# Fitting a nanobody to an alphaproteobacterial peptidase

A surface of strands and loops poses a mixed chemical problem: a binder must cover nonpolar side chains while compensating any backbone groups and charges that it removes from water. Here that surface belonged to a peptidase from Alphaproteobacteria, and the binder was a 120-residue nanobody. All structures and binding outcomes were computed, not measured.

Target sequence: MKRVVGALFAFSLIASSATAQTSIGPGERVQGVLNATDRTLADGSRYDCFTLLAAAGESVVITLRSTEFDAYLSITVGTDCTNPVALGTDDDSAGGNDAQIRMTLGQGPHSFRANAYRAGQGGRYELVVERR

Starting nanobody: QVQLQESGGGLVQAGGSLRLSCAASGSDSTLVYMGWYRQAPGKQRELLASIDSEGRTWYADSVKDRFTISRDNAKNTVYLQINSLKPEDTAVYYCNSADSRDGVYTSPYWGQGTQVTVSS

Here is the predicted structure of the unmutated complex.
Amino acid sequence: MKRVVGALFAFSLIASSATAQTSIGPGERVQGVLNATDRTLADGSRYDCFTLLAAAGESVVITLRSTEFDAYLSITVGTDCTNPVALGTDDDSAGGNDAQIRMTLGQGPHSFRANAYRAGQGGRYELVVERR
Amino acid sequence: QVQLQESGGGLVQAGGSLRLSCAASGSDSTLVYMGWYRQAPGKQRELLASIDSEGRTWYADSVKDRFTISRDNAKNTVYLQINSLKPEDTAVYYCNSADSRDGVYTSPYWGQGTQVTVSS
Repeated sequence: MKRVVGALFAFSLIASSATAQTSIGPGERVQGVLNATDRTLADGSRYDCFTLLAAAGESVVITLRSTEFDAYLSITVGTDCTNPVALGTDDDSAGGNDAQIRMTLGQGPHSFRANAYRAGQGGRYELVVERR
Repeated sequence: QVQLQESGGGLVQAGGSLRLSCAASGSDSTLVYMGWYRQAPGKQRELLASIDSEGRTWYADSVKDRFTISRDNAKNTVYLQINSLKPEDTAVYYCNSADSRDGVYTSPYWGQGTQVTVSS
């Protein structure tokens, strides 16, 4: 289960094709851990999923920070955070191993994938969503 | 500014097929995402299929066996082949795109839509 800091509706995360995802909103942050029991993409990299329900034209800065793994951040439309067709991705714009995306979102659900860049990597991270 | 124009809609009998097109113009940056949506009266806009600049695709479960997205980069056009059409597929079909500019992603580009009407 990923914890979300702030006022948020949260559900337990269970890996499946219809997996419930932790909600996150603008102005919120979450502390998480990528570990050996987390789901992996086909390339073996570990990830966690977060959902933001966006208002039309909402501008955000999303930052994935970690000192323990190389961060990879992917943003997709909808609730399937393993969708390979991303609106945006980043692996180093916040400096070092941190990832950051600046984006104006359409209305509706978006998935943020907090991902380790390489298979076998994991550890503690923080995901921050700032209103721009 | 990016402009999107959908075409290829129309009236078709159940079981028929249509090929929808979305031509993009006016972009001075790479279009990293193009997606097809539909909206029936009184319903929320629904993502059906998406494709990125490298040709990777995604489909909603409701359509993955009947719809095929493809992209022609030379024409800056994305297509949606919609087969085995059912009356429930009746909707306005929209395309949407995103681009990247100086590290800022923008996803609000929408077309005007094309009507698909499936008669029984």

Numbering runs sequentially along each chain, without an antibody scheme. Replacements always refer to the binder, and target residues are identified as such.

In the starting model, binder Y33 in CDR1 and W58 in CDR2 lay against the stretch around target V85, while framework Y37 and L47 met target V77. CDR3 ran alongside the strand containing target R102 and T104. Each design was built from, and compared with, the best one so far, called the reference.

## Design 1: V104I + Y105H

With V104I + Y105H installed, the binder was predicted to prove far inferior. In CDR3, V104 had rested against target R102. Y105 had contacted target G88, I101 and M103, hydrogen-bonded to the target T89 backbone, and paired its own backbone with target R102 and T104. The variant could not be placed reliably. Histidine, shorter and more polar than tyrosine, may have filled this site poorly, although V104I could have contributed.

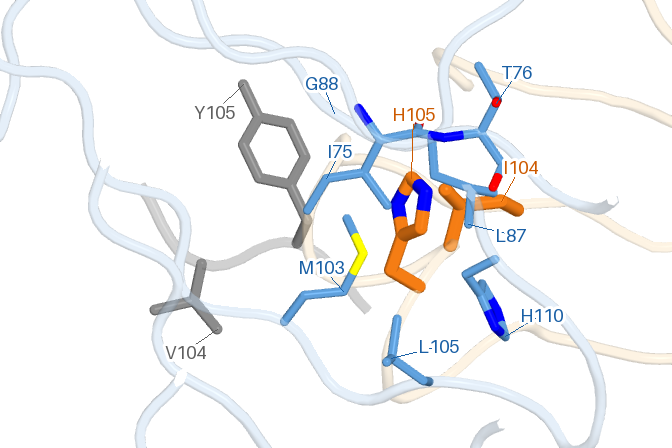
Y105H and V104I overlaid on the earlier pose near target L87, G88 and M103, with old side chains gray, new ones orange and target residues blue. Each close-up shows one of several predicted models, with close polar atoms joined by dashes; the text follows the consensus of the predictions, so the two can differ.

## Design 2: V32Y + W58L

V32Y + W58L likely disfavored complex formation strongly. V32 in CDR1 had only grazed target A86 and L87, whereas W58 had hydrogen-bonded to target D80 and covered target N83, P84 and V85. No dependable binding geometry emerged. Leucine lacks tryptophan's broad face and hydrogen-bond donor, and the larger residue at 32 may also have been hard to accommodate.

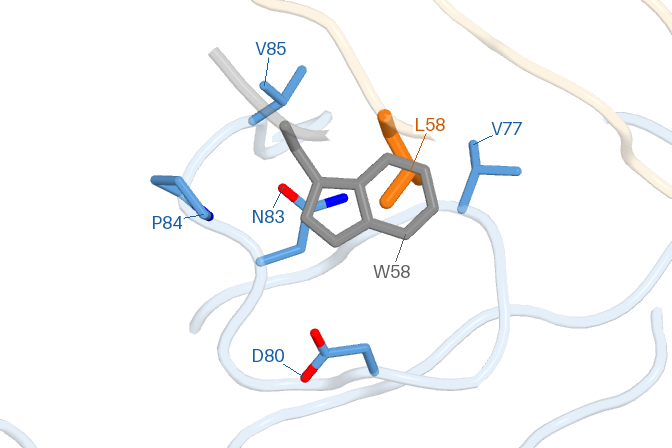
W58L beside target D80, N83, P84 and V85.

## Design 3: T57K + W58L

The T57K + W58L variant was dropped, being predicted to bind much worse. T57 in CDR2 had made only slight contact with target P84 and V85, and the variant's placement was uncertain. Two poor results sharing W58L suggested that leucine suited this partly polar loop badly, though it was never tested alone.

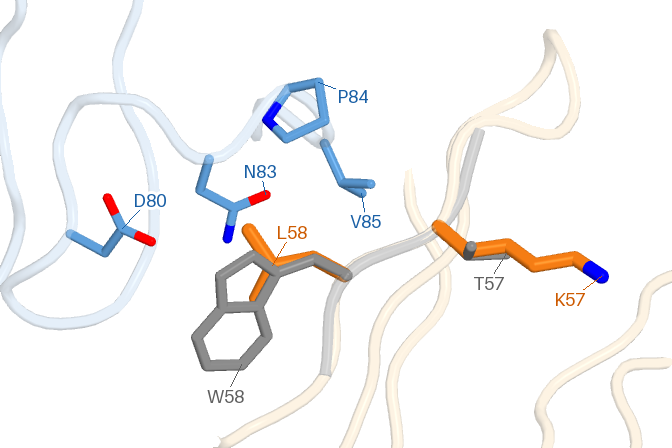
W58L and T57K superimposed on the earlier pose at target D80, N83, P84 and V85.

## Design 4: V32P + Y33R + I51V + Y105F

In the V32P + Y33R + I51V + Y105F variant, the modelled interaction was greatly weakened. V32 and I51 had been peripheral, but Y33 had covered target V85 and L87. Arginine brought charge to that nonpolar position, phenylalanine lacked the hydroxyl with which Y105 could bond to target T89, and proline restricted the CDR1 backbone. With no trustworthy pose, these possible causes could not be separated.

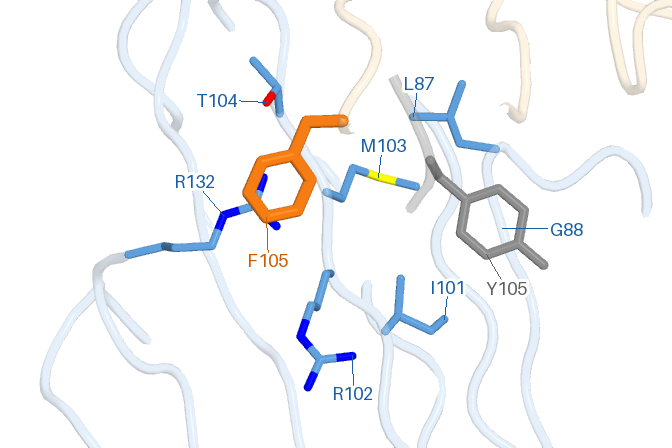
Y105F laid over the earlier pose among target G88, I101, R102, M103 and T104.

## Design 5: T106S + S107A

With T106S + S107A, the binder ranked above the reference in predicted binding. CDR3 position 106 brushed target T104 both before and after. S107 had formed a backbone hydrogen bond with that threonine, whereas A107 nestled against it. A small nonpolar side chain plausibly suited the threonine's methyl group, but neither replacement was isolated. Both were carried forward in the new reference.

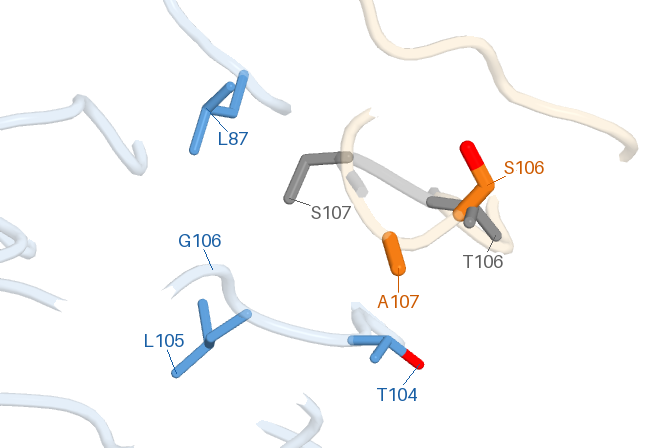
S107A and T106S near target T104, L105 and G106.

## Design 6: E54R + W58Y

The predicted interface after E54R + W58Y was much less stable. CDR2 position 54 made no persistent target contact with either side chain. Y58 retained the hydrogen bond to target D80 and the contacts with target N83 and V85, but no longer covered target P84. Binder L47 also lost contact with target V77. These modest losses did not clearly explain so large a decline.

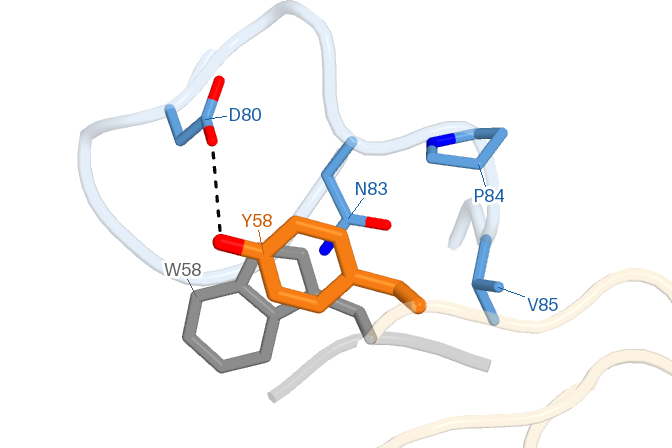
W58Y against target D80, N83, P84 and V85.

## Design 7: S29G + W58Y + D99E + V104E

With S29G + W58Y + D99E + V104E installed, the binder was predicted to be superior. Positions 29 in CDR1 and 99 in CDR3 remained without steady target contacts. Y58 behaved as in design 6, and L47 again lost target V77, so those changes did not by themselves dictate a poor result.

E104 kept valine's contact with target R102 and added a salt bridge to target R132. An acid beside two arginines offered the most plausible explanation, though an unproven one. All four replacements entered the reference.

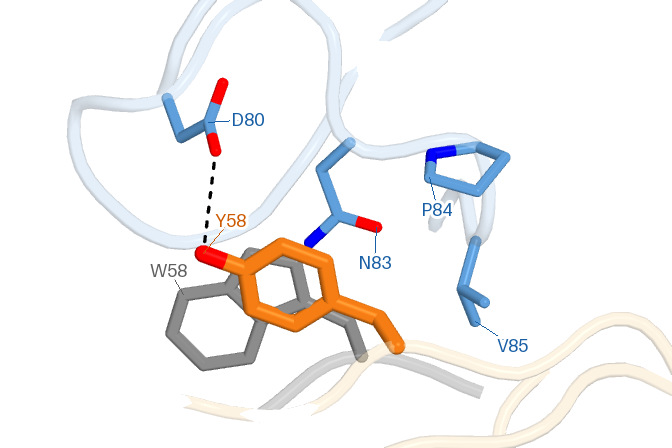
W58Y alongside the target loop residues D80, N83, P84 and V85.

## Design 8: Y33D + G103E

Y33D + G103E was expected to disfavor complex formation severely. In the current reference, Y33 lay across target V77, V85 and L87, while G103 in CDR3 skimmed target R102. The variant had no well-defined placement. Burying aspartate among nonpolar side chains would be costly, and replacing glycine may have strained the loop.

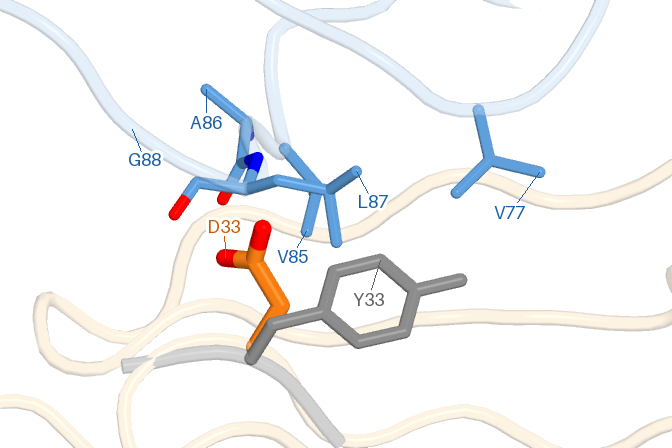
Y33D mapped onto the earlier pose near target V77, V85 and L87.

## Design 9: Y33H + S106R

The Y33H + S106R variant, predicted to bind far worse, was discarded. H33 still met target V85 and L87 but not V77, and R106 lost serine's light touch on target T104. The smaller, more polar ring probably covered the hydrophobic patch less well, while the arginine gained no lasting partner.

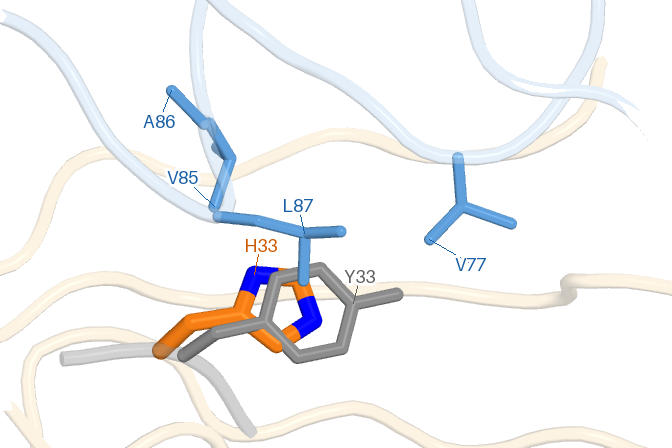
Y33H facing target V77, V85, A86 and L87.

## Design 10: Y58K + A107L

In the Y58K + A107L variant, the computed interaction was sharply weakened. Y58 had engaged target D80, N83 and V85, and A107 had both contacted target T104 and hydrogen-bonded to its backbone. The new arrangement was too uncertain to interpret. Lysine might have paired with target D80 but offered no flat surface, and leucine may have crowded the closely paired backbones.

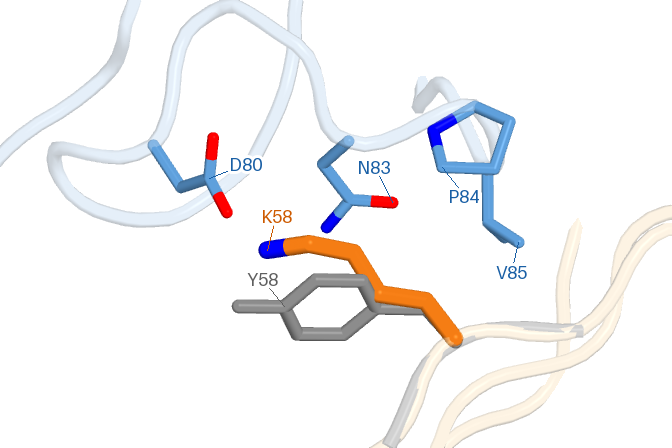
Y58K overlaid on the earlier pose by target D80, N83, P84 and V85.

## Design 11: Y58N + E99Y

With Y58N + E99Y, the binder ranked alongside the reference in predicted binding. N58 kept the contact with target N83 but lost target D80 and V85. Y99 found no steady partner, while binder L47 regained target V77, perhaps in compensation. A ring at 58 was therefore dispensable in this combination. The reference was left unchanged.

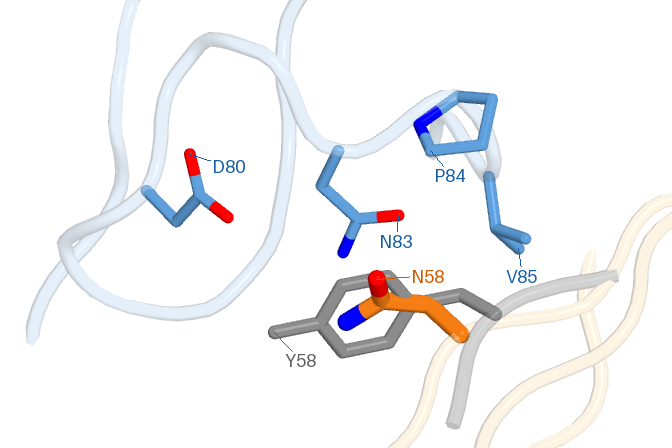
Y58N next to target D80, N83, P84 and V85.

## Design 12: Y105G + A107S

The modelled interface after Y105G + A107S was far less stable, and the binder's position was unresolved. Glycine removed the side chain that had contacted target L87, G88, I101 and M103 and bonded to target T89. It may also have loosened the backbone pairing. Since serine at 107 had been compatible with the starting complex, the missing tyrosine was the likelier cause.

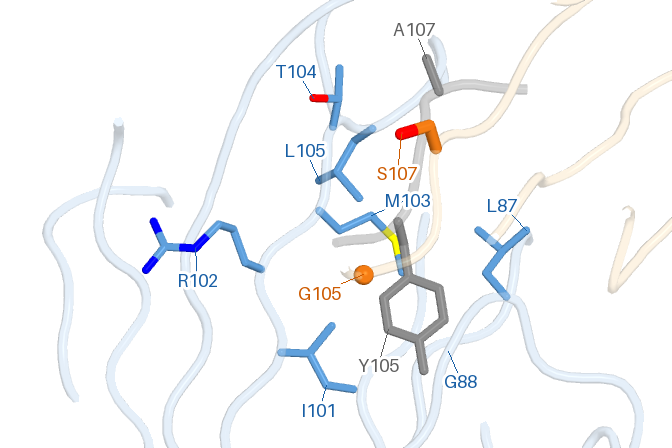
Y105G and A107S along target I101, R102, M103 and T104.

## Design 13: D52I + R56W

With D52I + R56W installed, the binder was predicted to be markedly inferior. Both original CDR2 residues had only fringed target P84 and V85, and the variant yielded no credible pose. Such slight contacts did not explain the loss. Exchanging two charged residues for bulky hydrophobic ones may have disturbed the loop itself.

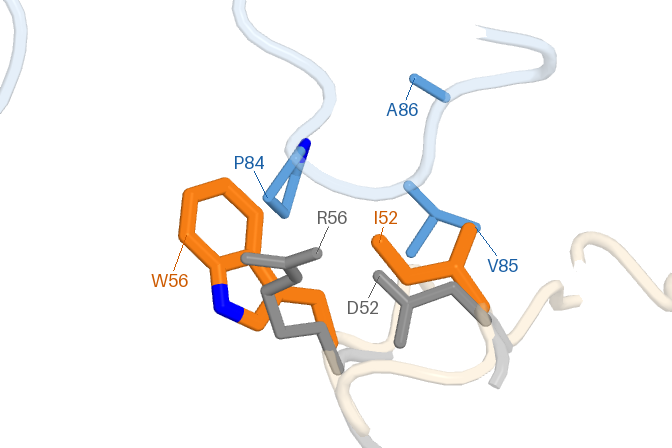
D52I and R56W superimposed on the earlier pose near target P84, V85 and A86.

## Design 14: Y33I + P108Y

Y33I + P108Y likely disfavored complex formation by a wide margin. I33 contacted target V85, A86 and L87 but lost V77. In CDR3, P108 had rested on target G106, whereas Y108 also reached target V77, L87 and H110, hydrogen-bonding to the histidine.

Meanwhile, binder E104 lost its contact with target R102, and Y105 lost both target I101 and the bond to target T89. The new contacts apparently came at the expense of more valuable ones, perhaps because CDR3 shifted.

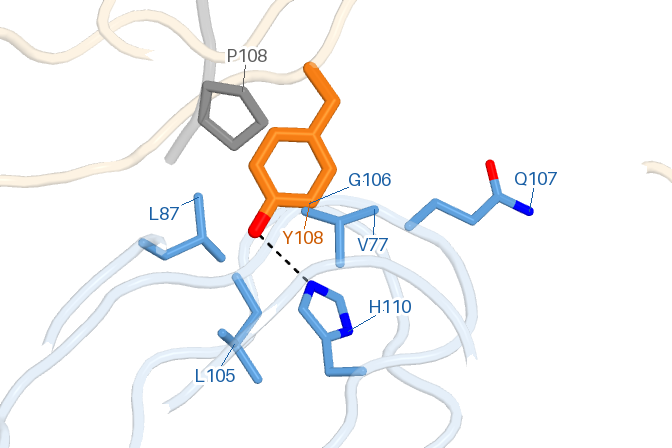
P108Y among target V77, L87, G106 and H110.

## Design 15: Y33S + Y58H

The Y33S + Y58H variant was predicted to bind worse and was set aside. S33 made only glancing contact with target V85, A86 and L87. H58 retained target N83 but lost target D80 and V85. Similar losses at 58 had been tolerated in design 11, which pointed tentatively to the uncovered hydrophobic patch opposite position 33.

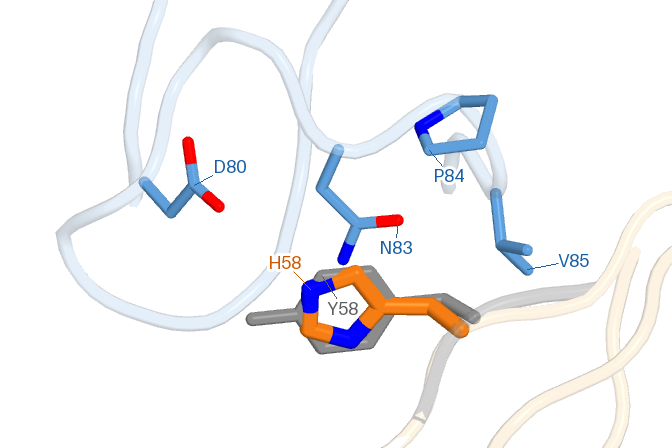
Y58H near target D80, N83, P84 and V85.

## Design 16: E54R + A98V

In the E54R + A98V variant, the predicted interaction was strengthened. Position 54 still lacked a stable target contact, and V98 in CDR3, like alanine, only grazed target L87. The contacts did not explain the gain, although valine may have supported the loop. E54R had also appeared in the much poorer design 6, so it was no dependable benefit by itself. Both replacements were retained.

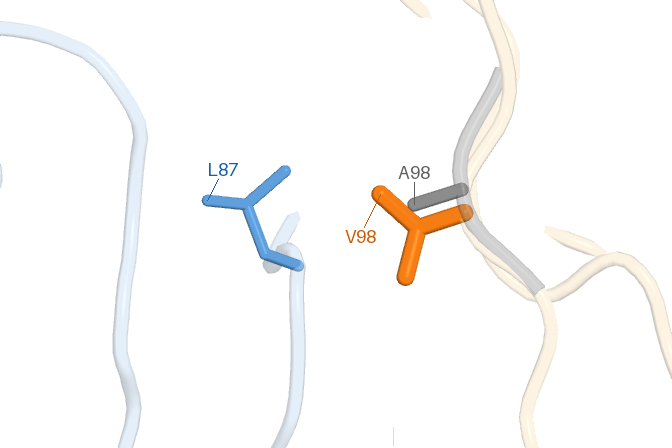
A98V beside target L87.

## What the target favored

Design 16 was the best overall, with a confidently modelled interface and far better predicted binding than the starting nanobody. It carried S29G + E54R + W58Y + A98V + D99E + V104E + T106S + S107A.

Final nanobody: QVQLQESGGGLVQAGGSLRLSCAASGSDGTLVYMGWYRQAPGKQRELLASIDSRGRTYYADSVKDRFTISRDNAKNTVYLQINSLKPEDTAVYYCNSVESRDGEYSAPYWGQGTQVTVSS

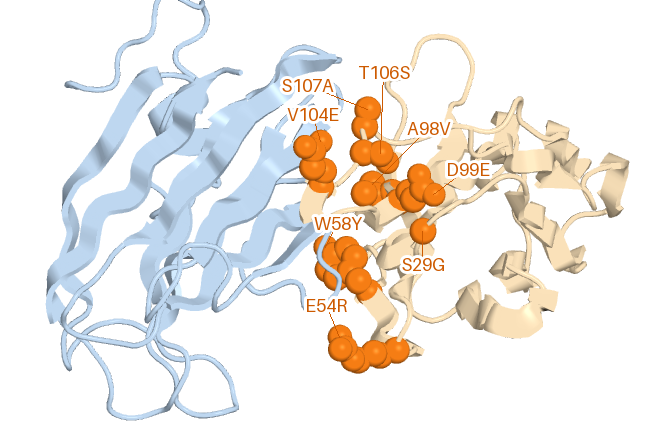
The final complex, with the target pale blue, the binder pale orange and side chains differing from the start shown as orange spheres.

Because replacements always came in groups, individual preferences remained inferences. The predictions most consistently favored two tyrosines: Y33 over target V85 and L87, and Y105 against target L87, G88, I101 and M103, with its hydroxyl available to the target T89 backbone. Every design that replaced either one fared worse.

Around Y105, the predictions favored backbone pairing with target R102 and T104, an acid at 104 within reach of target R132, a small residue at 107 against target T104, and proline at 108 against target G106. S50 and Y58 completed the cover over target N83 and V85. Position 58 accepted tryptophan, tyrosine or asparagine in suitable combinations, whereas leucine and lysine appeared only in poor designs.

The changes to avoid, on these predictions, were charge or reduced coverage at 33, loss of the tyrosine at 105, bulky hydrophobic residues at 52 and 56 together, and added bulk at 107 or 108 that could unseat CDR3 from the target strand.